The target was a PLD phosphodiesterase domain-containing protein from Hydrogenothermaceae, or possibly one domain of it. Its site centred on hydrophobic strand residues, including I6, I8, L118, I134 and V136, bordered by loops and by helices carrying L15, K142, I149, R152 and L153.

Target sequence: MSKDKIMILSSGDILVEKGIISIESKLLEMLDQTEHDLYIMMYTVSSKPDNFWTKLEELLMKKIGVHFTLESSVKHSNKAIEILKKLDRYDNFNLYFHSGDSPLHAKLIVSDGKRAILGSANISGGGLVQNHEIAVYIEGDKAWTLKNIAKRLIKNL

The starting design was a 63-residue minibinder with two helices lying across this site: SIKEKLRQKYKEIMNTLENKVDNVIDEEGGNLSPEMKDELDQLVKDFRIETSKELDKVLELVK

Backbone model:
């Protein structure tokens, strides 16, 4: 019997007002829980929400390894690129660019190989707060497997 | 409708997981142990079953 915890997260007013945990809230909680490493695979990012980027830098100051992958074929916000370049000055920040094409642009975040978010939302004010997005939160053995998937995808870049 | 939008977002999530798993299997080829391939296949099966149950609960909250 699986011991994994799986739940649906959402953004936007409708589901959050009905008690579904927000994607932003769970993401920030995951960053606070991270002790060893963080894998992030995104299609696009923006400079918002500020709390995400602040907490990410806090992890870097604690010497936590951060592996951040972005799609190279799309335009990213100039402000977000500036933030990523600033963070890339930390020895434990690893920035990767994926140059492939994917018809479905999954957003994967894995913390410590213990907890993960797989979703439709990019890290942006729209994706995490305003739009009606969903994501799946996983805690347990499936998160470890997702970390191994992320590592292998990075290796094959 | 909101329900249909959420179902489409869910399909995108599942298709993405399957595509990432397929990518690992294709890129690794024969270097991927049978045990790891089984683990990846099991991940997709379990994920689909369990998330489908959770999605149904969420969809009951909207009309």
């Amino acid at each position: 019997m699986s011991k994994d915890k799986i739940m649906i997260l959402s953004s936007g007013d409708i589901l959050v007002e009905k008690g579904i945990i927000s994607i932003e809230s769970k993401l920030l909680e995951m960053l606070d829980q991270t002790e060893h490493d963080l894998y992030i695979m995104m299609y696009t990012v923006s400079s918002k929400p500020d709390n995400f980027w602040t907490k990410l830098e806090e992890l870097l100051m604690k010497k936590i390894g951060v592996h951040f992958t972005l799609e190279s074929s799309v335009k990213h916000s100039n402000k977000a690129i500036e933030i990523l370049k600033k963070l890339d000055r930390y020895d434990n920040f690893n920035l990767y660019f994926h140059s492939g094409d994917s018809p479905l642009h999954a957003k994967l975040i894995v913390s410590d190989g213990k907890r993960a978010i797989l979703g439709s939302a990019n890290i942006s004010g729209g994706g995490l707060v305003q739009n009606h997005e969903i994501a799946v939160y996983i805690e347990g053995d499936k998160a470890w497997t997702l970390k191994n998937i992320a590592k292998r995808l990075i290796k094959n870049l | 409708s909101i329900k249909e939008k959420l179902r489409q977002k869910y399909k995108e999530i599942m298709n993405t997981l399957e595509n990432k798993v397929d990518n690992v299997i294709d890129e690794e080829g024969g270097n991927l142990s049978p045990e790891m391939k089984d683990e990846l296949d099991q991940l997709v099966k379990d994920f689909r079953i369990e998330t489908s149950k959770e999605l149904d609960k969420v969809l009951e909250l909207v009309k």

Every structure and every verdict on binding here was computed, and none was measured. Each step made substitutions in the best binder so far, the incumbent, and was compared with it. Substituted positions always refer to the binder.

The first step substituted K to R at position 9 and E to R at position 27. Judged against the starting design, the pair conferred improved predicted binding and became the incumbent. In helix 1, R9 kept the salt bridge to target E133 and the contact with I134, though it left S120. Binder E27 had only rested against target N156, whereas R27 also donated a hydrogen bond to its backbone, which glutamate's side chain cannot do. That bond may explain the gain, but neither substitution was tested alone.

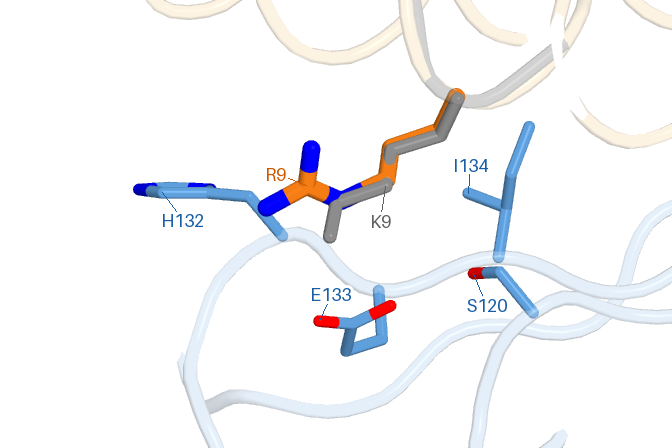
K to R at binder position 9, with the old side chain gray, the new one orange and target S120, H132, E133 and I134 blue. Each close-up shows one of several predicted models, with close polar atoms joined by dashes; the description keeps to bonds found in a majority of the models.

A variant with L to Q at position 32, E to A at position 39 and E to K at position 54 was built from the incumbent. It was predicted to be much the weaker binder. In helix 2, E39 had hydrogen-bonded to target T145 and E54 had lain against target I6 and I8, while L32 in the loop had grazed R152. The binder settled in a different orientation, where none of the replacements held a steady contact.

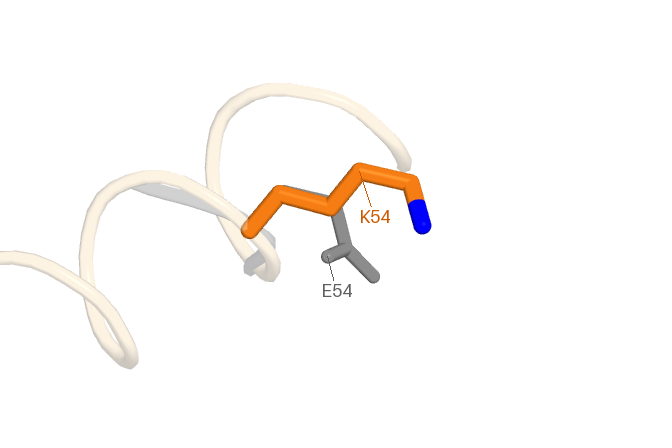
E to K at binder position 54, with the designs overlaid and no target residue drawn.

The short version for R to K at position 9, N to E at position 23 and M to E at position 36: likely worse binding. K9 recovered its original contacts, and E23 touched target L153 as N23 had. E36 traded methionine's packing against target R152 for a salt bridge. An exposed ion pair may not repay lost nonpolar contact, though the other substitutions could also have contributed.

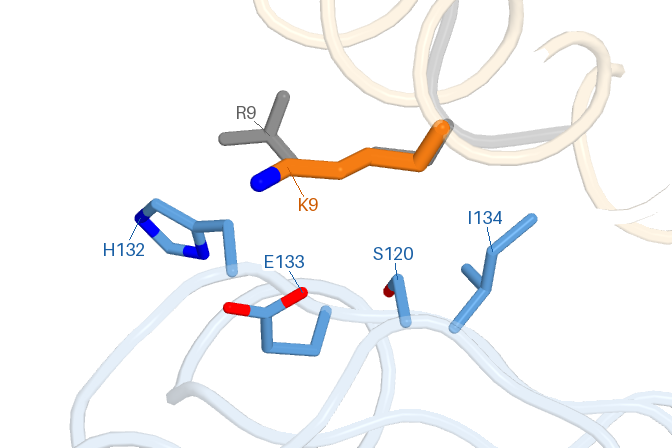
R to K at binder position 9, beside target S120, H132, E133 and I134.

Against the incumbent, E to H at position 54 and V to A at position 58 conferred greatly diminished predicted binding. The old residues had covered target I6, I8 and L15, but the binder shifted and neither new one kept steady contact. Alanine offers less surface and histidine's ring is a different shape from glutamate's flexible stem, so this end of helix 2 may have lost its fit.

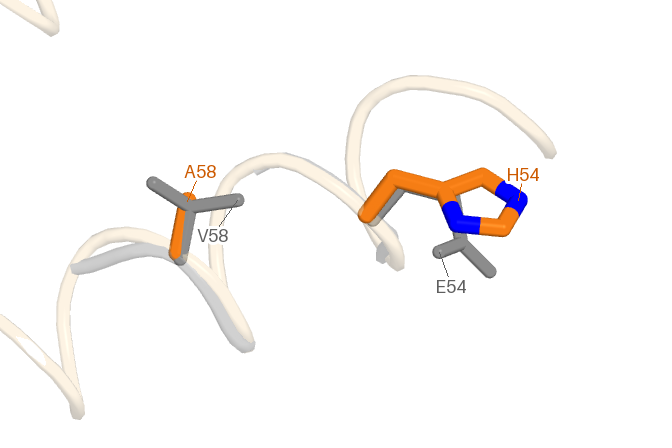
V to A at binder position 58 and E to H at position 54, with the designs overlaid.

Next came V to G at position 24 and L to D at position 32. This variant was by far the weaker binder in the prediction. V24 had nestled against target R152 and L153, which glycine only skimmed, and binder N23 lost L153 too. D32 gained a salt bridge to target R152. Glycine removes packing surface and destabilizes helices, which plausibly outweighed the new charge pair.

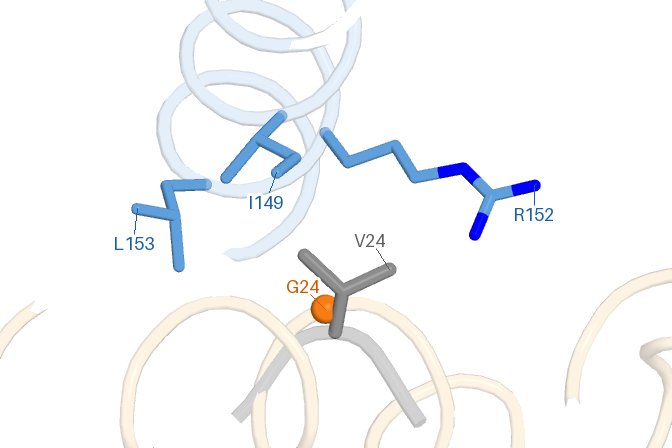
V to G at binder position 24, beside target I149, R152 and L153.

For L to I at position 43 with E to M at position 50, the short version was likely much worse binding. L43 had leaned on target K142 and T145, and E50 had touched target I6 and paired with K142. The binder docked differently, with neither replacement steadily engaged. Isoleucine branches close to the backbone and may have fitted poorly, but its effect could not be separated from methionine's.

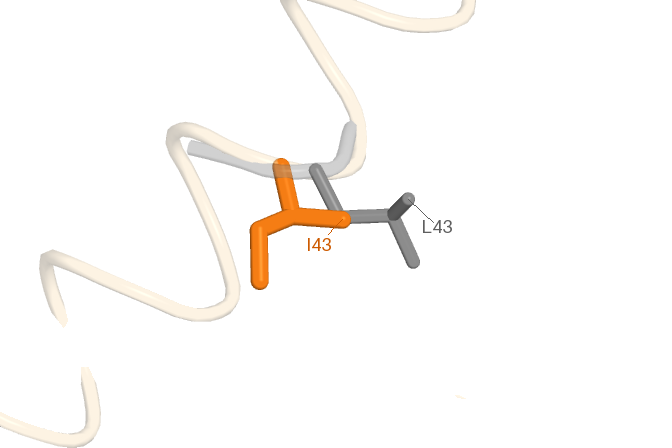
L to I at binder position 43, with the designs overlaid and no target residue drawn.

Compared with the incumbent, E to L at position 50 and V to S at position 58 conferred diminished predicted binding. L50 kept target I6 but gave up the salt bridge to K142. S58 kept target I8 but lost L15, as might be expected of a small polar group facing hydrophobic residues. Binder I13 also slipped off target A135 and V136.

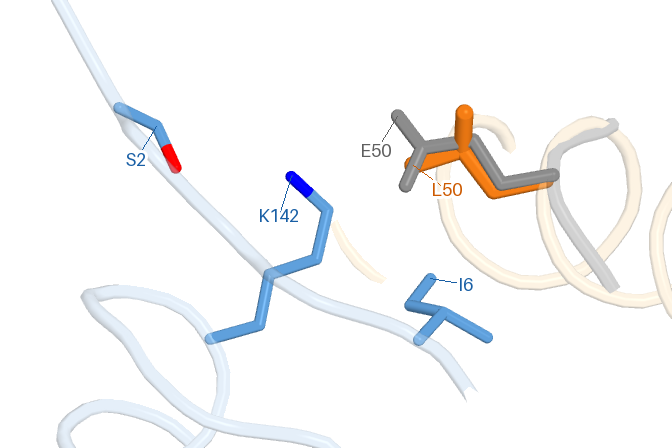
E to L at binder position 50, beside target S2, I6 and K142.

Another variant carried T to L at position 16, V to I at position 24 and E to Q at position 28. It was modelled as a far weaker binder. L16 added target H105 to its contact with A106, and I24 added I149. Q28 hydrogen-bonded to target R152 and N156 but could not keep E28's salt bridge to R152. The lost charge or crowding may have mattered, but the contacts did not explain so large a drop.

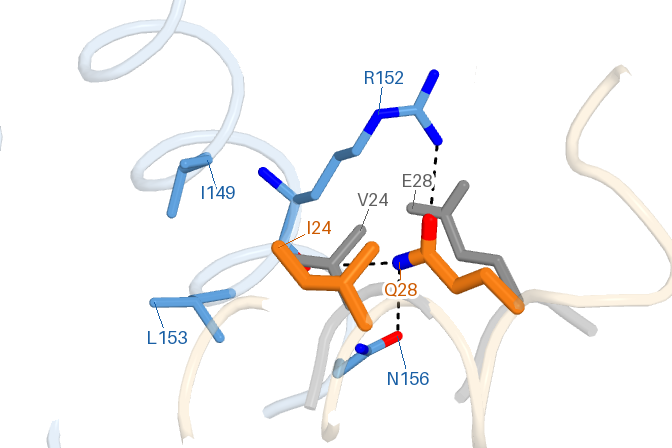
E to Q at binder position 28 and V to I at position 24, beside target I149, R152, L153 and N156.

The short version for E to H at position 12, E to P at position 50 and E to D at position 54: likely far worse binding. The variant could not be placed reliably on the target. E12 had only brushed target S120, but E50 and E54 had covered target I6, I8 and K142. Proline probably disrupted helix 2, and aspartate has less reach than glutamate.

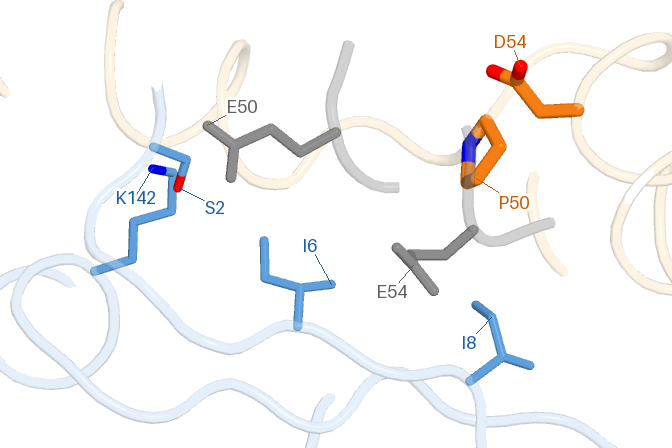
E to P at binder position 50 and E to D at position 54, overlaid on the incumbent near target S2, I6, I8 and K142.

Judged against the incumbent, L to F at position 43 and E to L at position 50 conferred improved predicted binding, and both were carried forward. F43 kept target K142 and T145 and extended to L146 and I149. L50 lay against target I6 and K142 with no salt bridge, and binder E39 let go of T145. The larger ring seemed to fill a hydrophobic patch that leucine had not reached. Since L50 had also appeared in a losing variant, its value could not be read apart from its partner.

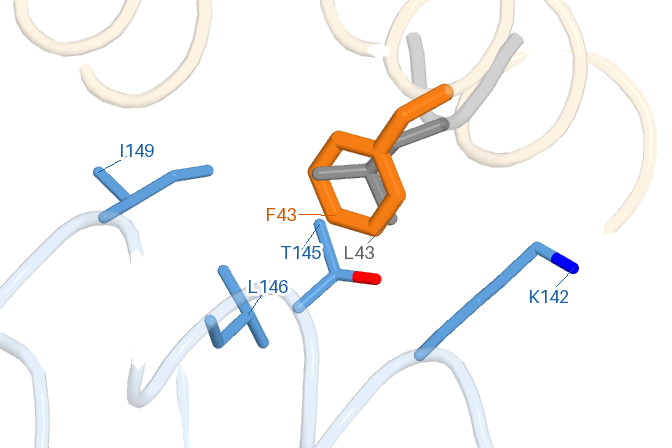
L to F at binder position 43, beside target K142, T145, L146 and I149.

A variant with I to N at position 2, K to E at position 5 and L to G at position 6 was built from the new incumbent. It was predicted to be neither stronger nor weaker, and was not kept. Contacts with target I14, H132 and L15 faded, and binder R9 lost its salt bridge to E133. Either the start of helix 1 contributed little, or new contacts compensated, such as binder V58 reaching target I20.

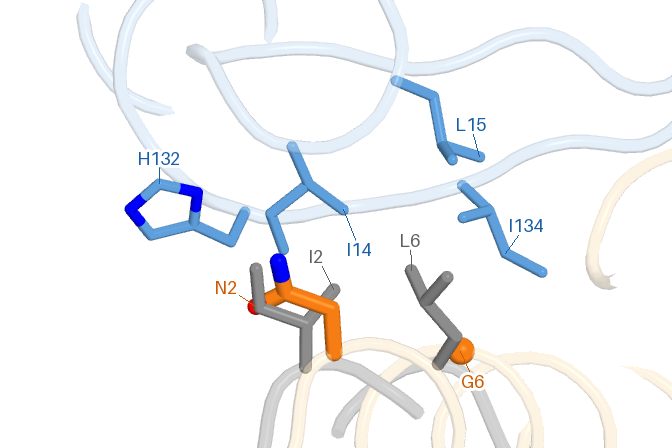
L to G at binder position 6 and I to N at position 2, beside target I14, L15, H132 and I134.

For E to H at position 12 with E to R at position 54, the short version was likely much worse binding. The binder moved to another placement, where H12 no longer grazed target S120 and R54 had left target I6 and I8. Position 12 had been peripheral, so suspicion fell more on position 54.

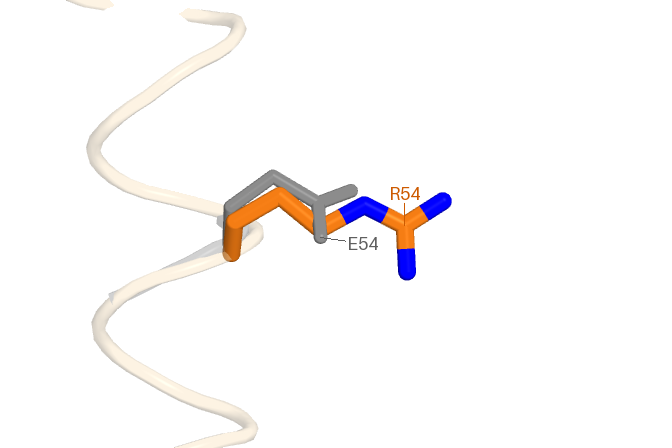
E to R at binder position 54, with the designs overlaid and no target residue drawn.

Set against the incumbent, K to M at position 20, N to M at position 23 and D to A at position 56 conferred improved predicted binding, making this the incumbent. M20 kept target L153 and exchanged A106 for I149. M23 spread from target L153 to H98 and L104, while binder R27 moved its hydrogen bond from N156 to H98. Flexible, nonpolar methionines plausibly suited this largely hydrophobic patch. Position 56 had no steady contact either way, though alanine may have stabilized the helix.

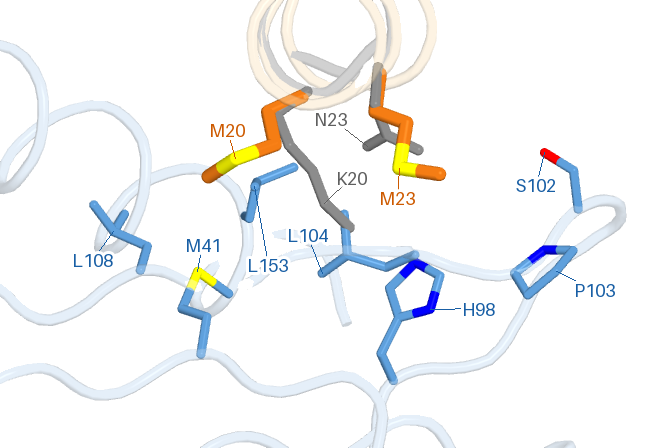
K to M at binder position 20 and N to M at position 23, beside target residues including H98, L104 and L153.

The following variant combined L to E at position 17, V to P at position 24 and L to E at position 32. It was predicted to be a much weaker binder, with no trustworthy placement. L17 had sat against target L118, V24 against R152 and L153, and L32 just within reach of R152. A charge on the hydrophobic face and a proline within helix 1 were both plausible causes.

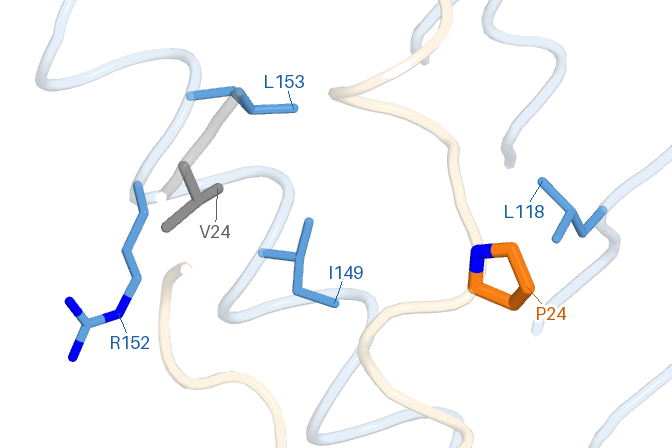
V to P at binder position 24, overlaid on the incumbent near target L118, I149, R152 and L153.

The short version for Y to R at position 10 and E to H at position 54: likely far worse binding. Y10 had lightly touched target I134. In the altered docking, R10 formed a salt bridge and a backbone hydrogen bond with target D91, outside the original site, and H54 had no steady partner. The new polar contacts apparently did not replace the old interface.

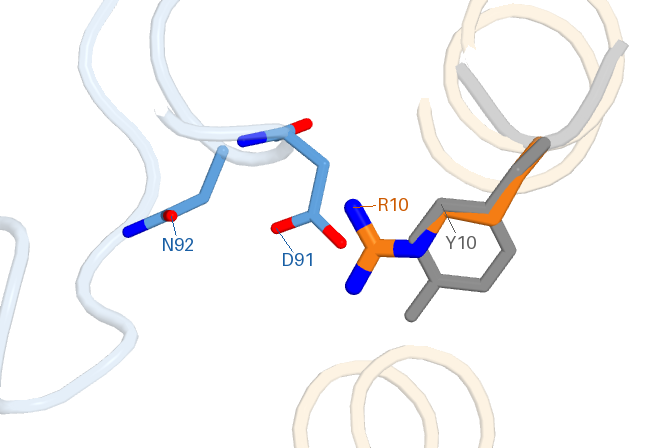
Y to R at binder position 10, with the designs overlaid beside target D91 and N92.

Against the incumbent, L to W at position 40, F to H at position 43 and F to E at position 47 conferred greatly diminished predicted binding. No dependable complex emerged. The old residues had covered target I149, L146, L118, V136 and I138. Tryptophan may have crowded this surface, while histidine and glutamate would have been costly to bury there.

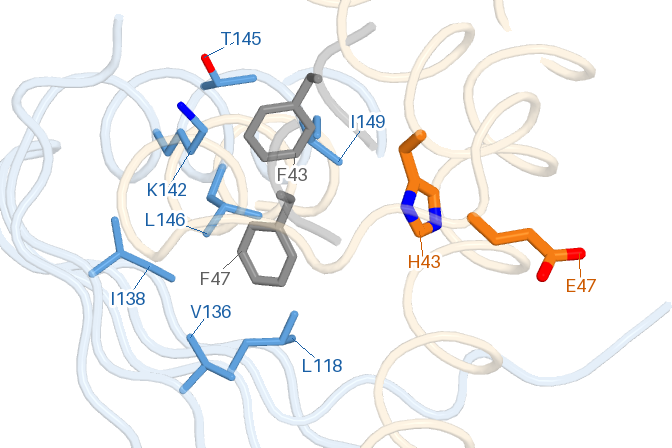
F to E at binder position 47 and F to H at position 43, overlaid on the incumbent near target L118, V136, I138, L146 and I149.

A variant with Y to L at position 10, F to A at position 47 and L to F at position 61 was built from the incumbent. It was neither stronger nor weaker in the prediction, and the incumbent stayed. A47 gave up target L118, V136 and I138, while L10 only skimmed I134 and V136. F61 kept target K18 and I20 but lost the backbone hydrogen bond to K18. The contacts did not explain why removing the F47 ring was tolerated.

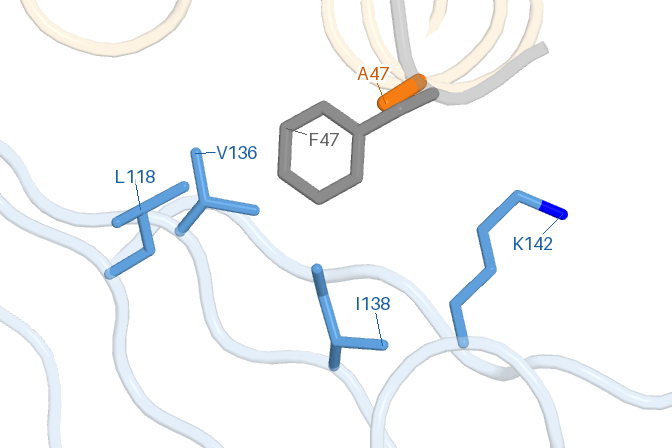
F to A at binder position 47, beside target L118, V136, I138 and K142.

The best design overall carried R9, M20, M23, R27, F43, L50 and A56. It was predicted to bind far better than the start, with a confidently modelled interface.

Final sequence: SIKEKLRQRYKEIMNTLENMVDMVIDREGGNLSPEMKDELDQFVKDFRILTSKELAKVLELVK

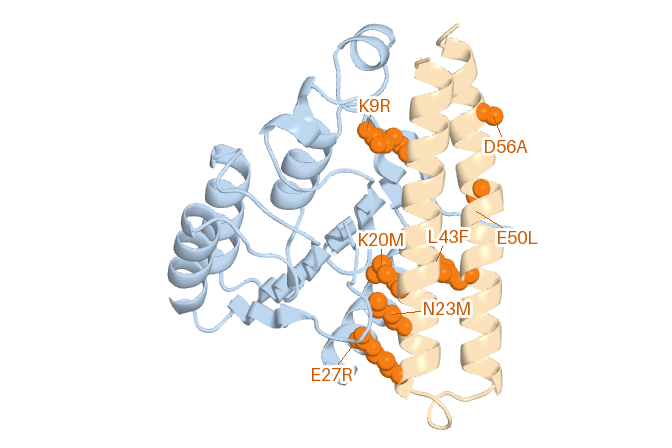
The whole final complex, with the target pale blue, the binder pale orange and side chains differing from the start as orange spheres.

The predictions favored a broad nonpolar binder face with polar contacts at its rim. On helix 1, that meant I13 and L17 over the target's strands, and M20, M23 and V24 around target L153. On helix 2, it meant an aromatic at 43 reaching target L146 and I149, L50 against I6, and V58 against I8 and L15. At the rim, the best design had R9 paired with target E133, R27 bonded to H98, and E28 paired with R152. Binder E54 looked worth keeping, since every variant replacing it fared far worse, although it was never changed alone.

The predictions disfavored variants with helical prolines, glycine at 24, small residues at 58, or acids on the hydrophobic face at 17 and 47, and new salt bridges did not rescue variants that lost packing. The start of helix 1 appeared forgiving, as did alanine at 47 alongside L10 and F61. Because substitutions always came in groups, these preferences remained inferences.